A binder for the WYL domain-containing protein of Atlantibacter hermannii faces a mixed surface. A helix and neighboring strands present oily and aromatic side chains among polar and charged ones, so a partner must cover the former without stranding the latter.

Target sequence: MNESGTSPCLIWHAPLKSHVALPEFFSRLVQAISQKRQITVLVEGQRHEALEPYRLIHYVEEWYLVVCQSGKIRVFALTSIGAVTLDEVRFKRHEDISYLTAGEGFIAALPHFPLISDVINTFRY

The starting design is a 65-residue minibinder that meets the target through its first and third helices: SLYQFFIDFMRLLEEFEDTEDPEEARELYREMRRLIRENLPPSSEDYAINMEIVEDNMEEFEANQ

Modelled complex:
């Protein structure tokens, strides 16, 4: 069921009452998604720049950040992100990417995706 | 809880982004501001950021009227 194409957040599974601590940069991610601003994230000491954040997804007790970078969909587990910087550069959402990343098949595959790798080539032809 | 705040807030943001009705937009705007005031400490960075999100969205909506 692929229907919520513009939602900044998708909750696929209610939390199991365990309290997942949200990172201090969570509001900054919501801001970037809402204002369509590029971000830089730090993961394992590496900077990933010019990311175009599309949505936050809570699925199976994990939060995922879905971005587009250079025409590729990338997924980060929030627990792997050490820092987030909001850039001044804005981006225009691609409707096809917005729709694809809200799809049931994409969301169900999140636990199996490489957290830093390009997913679009392996998902939806 | 902070988790529930973000879930509710982002749901309202989606509704705001989807609406073209000025009356509905104003209602959502007021609701989002109320949710921030009721759940976030006024001196916190979260408060400032989320209020900015709401104001930016309303400003954009009004500019497109």
């Amino acid at each position: 069921m692929n229907e919520s194409g513009t939602s900044p957040c998708l909750i696929w599974h209610a939390p199991l009452k365990s309290h997942v601590a949200l990172p201090e940069f969570f509001s900054r991610l919501v801001q970037a998604i809402s204002q369509k601003r590029q971000i830089t994230v730090l993961v394992e000491g590496q900077r990933h720049e010019a990311l175009e954040p599309y949505r936050l997804i809570h699925y199976v007790e994990e939060w995922y950040l879905v971005v587009c970078q250079s025409g590729k969909i990338r997924v980060f587990a929030l627990t792997s992100i050490g820092a987030v910087t909001l850039d001044e550069v804005r981006f225009k959402r691609h409707e096809d990417i917005s729709y694809l990343t809200a799809g049931e098949g994409f969301i169900a595959a999140l636990p199996h995706f490489p957290l830093i790798s390009d997913v679009i080539n392996t998902f939806r032809y | 809880s902070l988790y529930q705040f973000f879930i509710d807030f982002m749901r309202l943001l989606e509704e705001f982004e989807d609406t073209e009705d000025p009356e509905e937009a104003r209602e959502l705007y007021r609701e989002m501001r109320r949710l921030i005031r009721e759940n976030l400490p006024p001196s916190s960075e979260d408060y400032a950021i989320n209020m900015e999100i709401v104001e930016d969205n309303m400003e954009e909506f009004e500019a497109n009227q």

All structures here are models, and every effect on binding is a computed estimate that no experiment has checked. Each mutant is made from and compared with the working design, the best one so far.

Q: In the binder's first helix, F6 rests against target L22, F26, S27 and V30, while L13 grazes target V30 and S34. Is F6→M with L13→Y predicted to improve binding?

A: No, it is a large regression, and the model cannot place the binder with confidence. Losing a ring from a hydrophobic patch may be responsible, but either substitution could contribute.

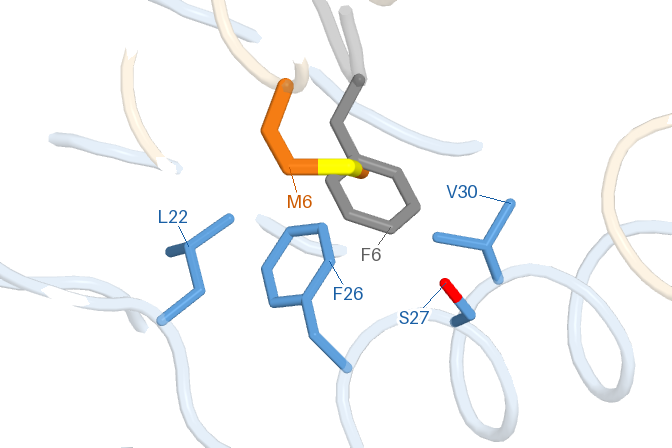
F6→M near target L22, F26, S27 and V30, with the old side chain gray, the new one orange and target residues blue. The close-ups each come from a single predicted structure, whose polar contacts are dashed; only those that persist from model to model count as bonds in the text.

Q: Binder Y3 lies against target P15, H58 and W63 and hydrogen-bonds to H58; binder E55, in the third helix, has no stable contact. Evaluate Y3→N with E55→D: better, worse or equivalent in the model?

A: A better predicted binder, which becomes the working design. N3 hydrogen-bonds to target W63, while D55 stays off the interface. The binder shifts: its L2 meets target L22, its F6 trades S27 for W63, its I7 trades I11 for H58, and its M10 leaves C9. The smaller N3 may allow this seating, though neither substitution is tested alone.

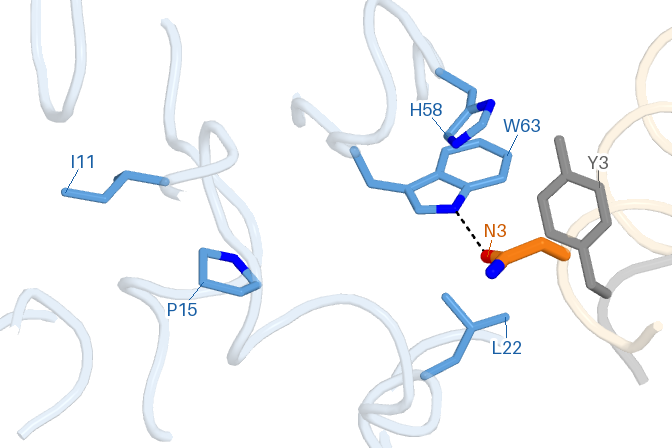
Y3→N near target P15, H58 and W63.

Q: Binder N3 bonds to target W63, and binder I7 sits against target H58 and W63. True or false: N3→R with I7→M is expected to cost binding.

A: True, the predicted loss is large. R3 hydrogen-bonds to target H58 instead, and M7 merely brushes target I11. The binder moves, its F6 leaving target V30 and W63. These longer side chains probably fit poorly around W63.

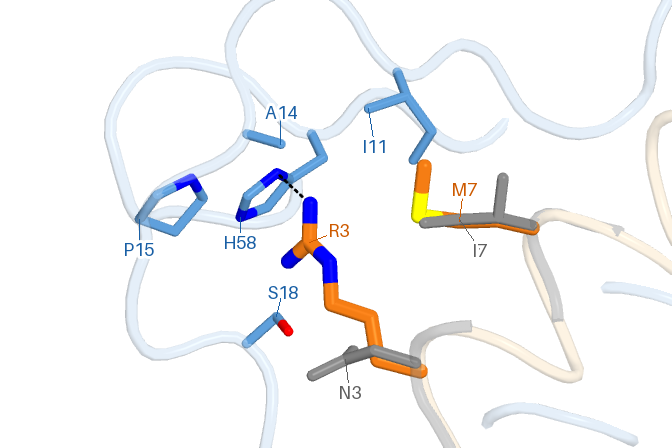
N3→R and I7→M near target I11, P15 and H58, with the old binder overlaid on the new pose.

Q: In the third helix, binder I53 contacts target V30 and Q31. Is I53→V predicted to harm or help the complex?

A: It helps in the model and is carried forward. V53 keeps both partners and adds target S34. Binder M10 moves from target L56 to V30, which binder F6 releases. Having one carbon fewer plausibly lets the helices nest more closely.

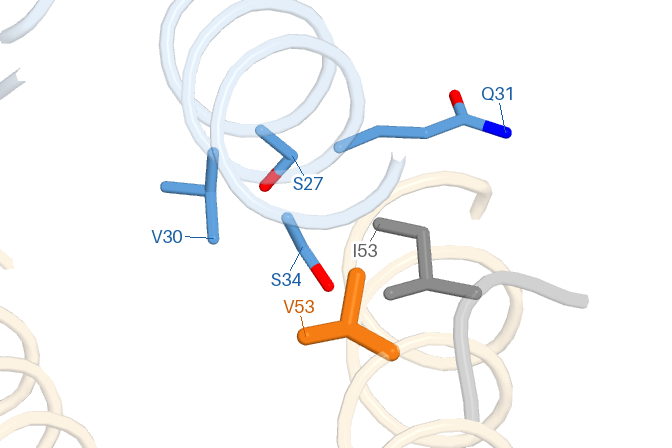
I53→V near target V30, Q31 and S34.

Q: Binder F9 only skims target V30, and binder E52 only skims target Q31 and Q35. Does F9→R with E52→F improve modeled binding?

A: No, it falls sharply, with no reliable placement. Such light contacts do not explain the result, although F9 might support the binder's own fold.

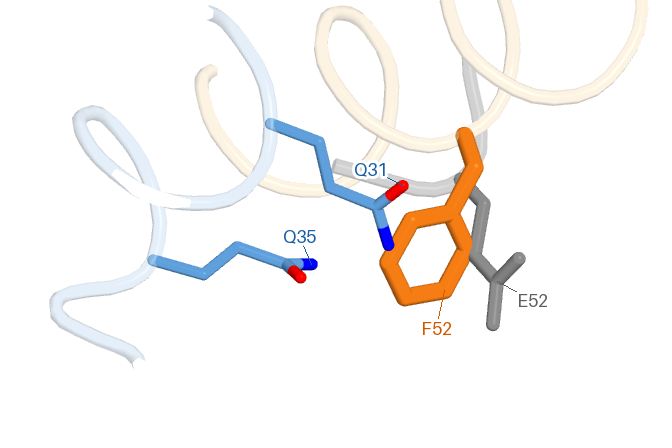
E52→F near target Q31 and Q35.

Q: Binder F6 now nestles among target L22, F26 and W63. Evaluate F6→M alone: better, worse or equivalent?

A: A much worse predicted binder. M6 retains target L22 and F26 but misses W63, the binder shifts, and its E17 loses a salt bridge to target R93. Flexible methionine apparently cannot replace a flat ring among aromatic neighbors, which may also account for the first mutant.

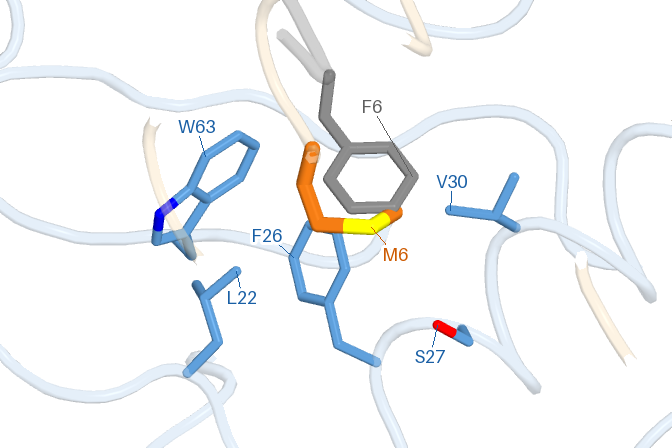
F6→M near target L22, F26 and W63.

Q: In the third helix, binder D46 hydrogen-bonds to target S27, and binder E52 lightly touches target Q31 and Q35. True or false: D46→S with E52→D would cost modeled binding.

A: True, predicted binding drops. S46 keeps the bond, but D52 makes no lasting contact. Binder D56 gains a hydrogen bond to target Q35, while binder V53 loses target V30 and S34. That looser packing may matter, whichever substitution causes it.

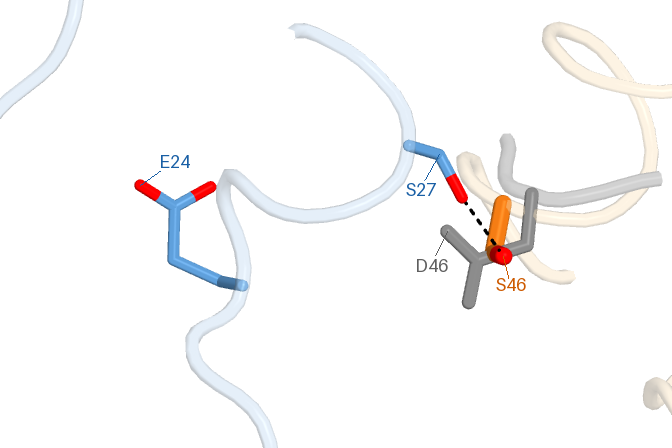
D46→S near target E24 and S27.

Q: Binder S1, at the chain's tip, has no regular partner, while binder N57 in the third helix hydrogen-bonds to target S34. Is S1→V with N57→F harmful or helpful in the model?

A: Very harmful, leaving no trustworthy predicted complex. Phenylalanine cannot replace the amide's bond to a serine hydroxyl, so position 57 is the likelier, though unproven, cause.

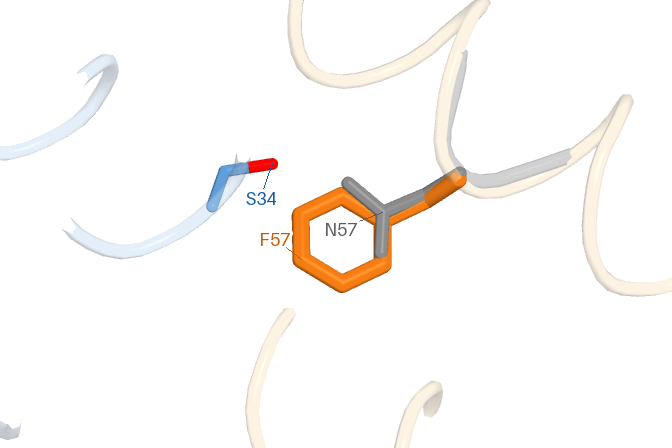
N57→F near target S34, overlaid on the earlier pose.

Q: In the first helix, binder L13 hardly reaches target V30, and binder E14 now has no consistent contact. Is L13→Y with E14→Y predicted to improve binding?

A: Yes, an improvement, and both substitutions join the working design. Y13 leans on target S34. Y14 lies against target R55 and hydrogen-bonds to the backbone of target Y54 and L56, while binder M10 regains L56. Tyrosine seems to suit this strand by pairing a broad ring with a hydroxyl that reaches the backbone, though the two substitutions share the credit.

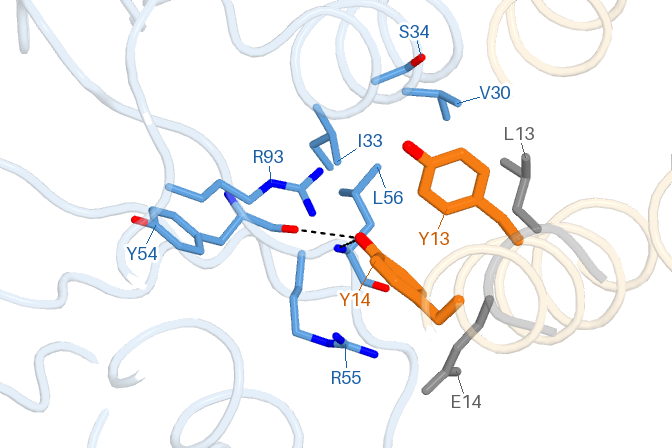
L13→Y and E14→Y near target S34, Y54, R55 and L56.

Q: Binder Y13 leans on target S34 from within the first helix. Evaluate Y13→P: better, worse or equivalent?

A: A far worse predicted binder, with no dependable docking. Proline removes the aromatic ring and lacks the backbone NH that a helix needs, so it probably distorts this contact helix.

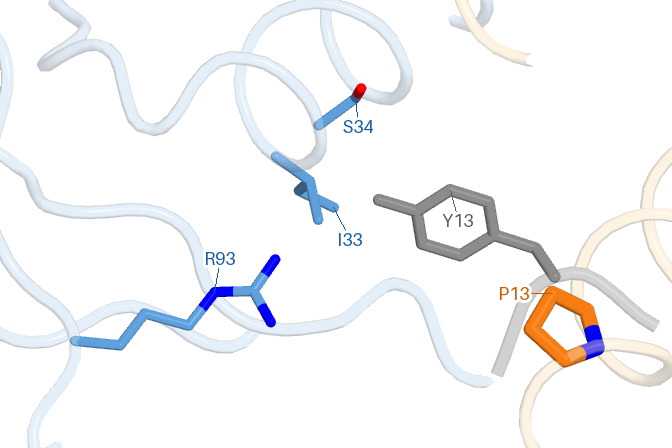
Y13→P near target I33, S34 and R93, overlaid on the earlier pose.

Q: Binder N3 bonds to target W63, and binder Y14 engages target Y54, R55 and L56. True or false: N3→Y with Y14→E is expected to cost binding.

A: True, the computed loss is severe and the binder's position becomes uncertain. Both substitutions restore starting residues, which once allowed docking. Giving up the newer contacts at both ends of the helix may be too much in this changed setting.

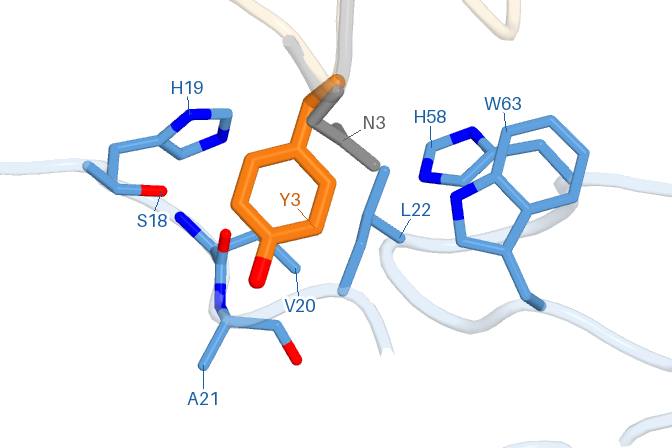
N3→Y near target L22, H58 and W63, overlaid on the earlier pose.

Q: In the third helix, binder N50 hydrogen-bonds to target S27. Is N50→Q predicted to be harmful or helpful?

A: Harmful in the model. Q50 keeps the bond and also reaches target V30, but binder V53 loses V30 and binder M10 loses target L56. The longer amide seems to gain its contact at its neighbors' expense.

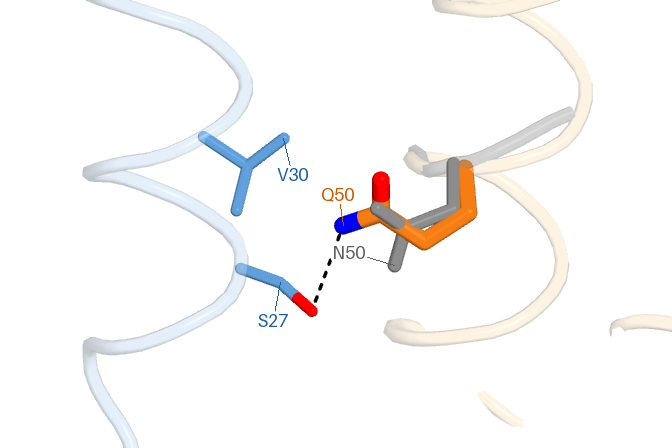
N50→Q near target S27 and V30.

Q: Binder I49 contacts target S27 and Q31, and binder V53 contacts target V30, Q31 and S34. Does I49→L with V53→Y improve predicted binding?

A: No, it is a major regression with no credible placement. Tyrosine may be too bulky where valine outperforms even isoleucine, though L49 could contribute.

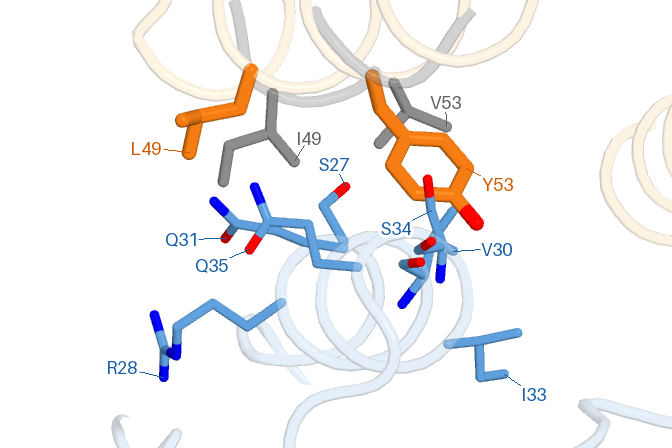
I49→L and V53→Y near target S27, V30, Q31 and S34, overlaid on the earlier pose.

Q: Binder I7 sits against target H58 and W63, and binder D46 bonds to target S27. Evaluate I7→Y with D46→N: better, worse or equivalent?

A: A much worse predicted binder, which the model cannot seat reliably. Asparagine could still hydrogen-bond, so crowding by Y7 is the more natural suspect, but the lost charge at 46 may also count.

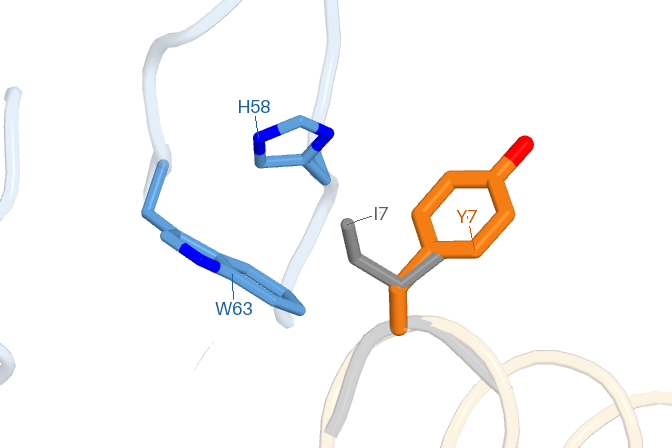
I7→Y near target H58 and W63, overlaid on the earlier pose.

Q: Binder Y14 covers target R55 and bonds to the backbone of target Y54 and L56. True or false: Y14→L would cost modeled binding.

A: True, predicted binding falls steeply and no convincing complex emerges. Leucine has neither ring nor hydroxyl, suggesting that this design relies on them, although earlier designs dock with glutamate here.

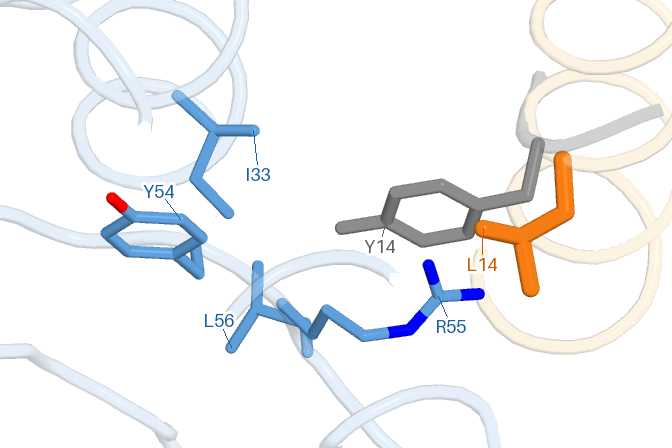
Y14→L near target Y54, R55 and L56, overlaid on the earlier pose.

Q: Binder D46 hydrogen-bonds to target S27. Is D46→M expected to be harmful or helpful?

A: Harmful, by the prediction. M46 touches target S27 without the hydrogen bond, and binder M10 loses target L56. A polar partner probably suits this serine, though the earlier mutant containing S46 suggests that the bond alone is no guarantee.

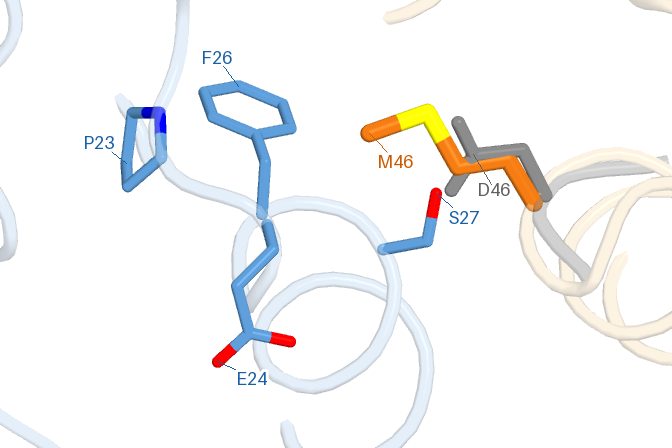
D46→M near target E24, F26 and S27.

The best design overall carries Y3→N, L13→Y, E14→Y, I53→V and E55→D. It has a confidently modeled interface and is predicted to bind far better than the start.

Final sequence: SLNQFFIDFMRLYYEFEDTEDPEEARELYREMRRLIRENLPPSSEDYAINMEVVDDNMEEFEANQ

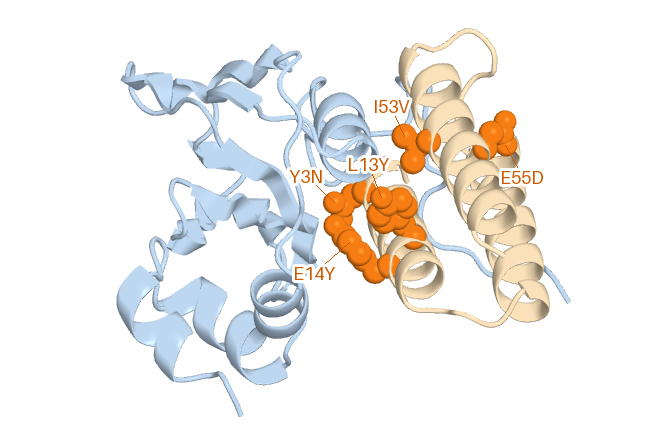
The final complex, with the target pale blue, the binder pale orange and side chains that differ from the start as orange spheres.

The predictions favor a hydrophobic center on the binder's first helix: aromatic F6 against target L22, F26 and W63, branched I7 against target H58 and W63, and M10 across target F26, V30, L56 and W63. Flanking it, binder L2 covers target L22, compact N3 bonds to target W63, Y13 meets target S34, Y14 bonds to the target's strand backbone, and E17 pairs with target R93.

On the third helix, they favor modest aliphatic side chains, I49 and V53, against the target helix, with short polar ones for its serines: binder D46 and N50 for target S27, and binder N57 for target S34. They disfavor losing the ring at binder position 6, proline at 13, leucine at 14, methionine at 46 and a longer amide at 50. Bulkier residues at 3, 7, 53 and 57 also look risky, though that evidence comes from paired substitutions.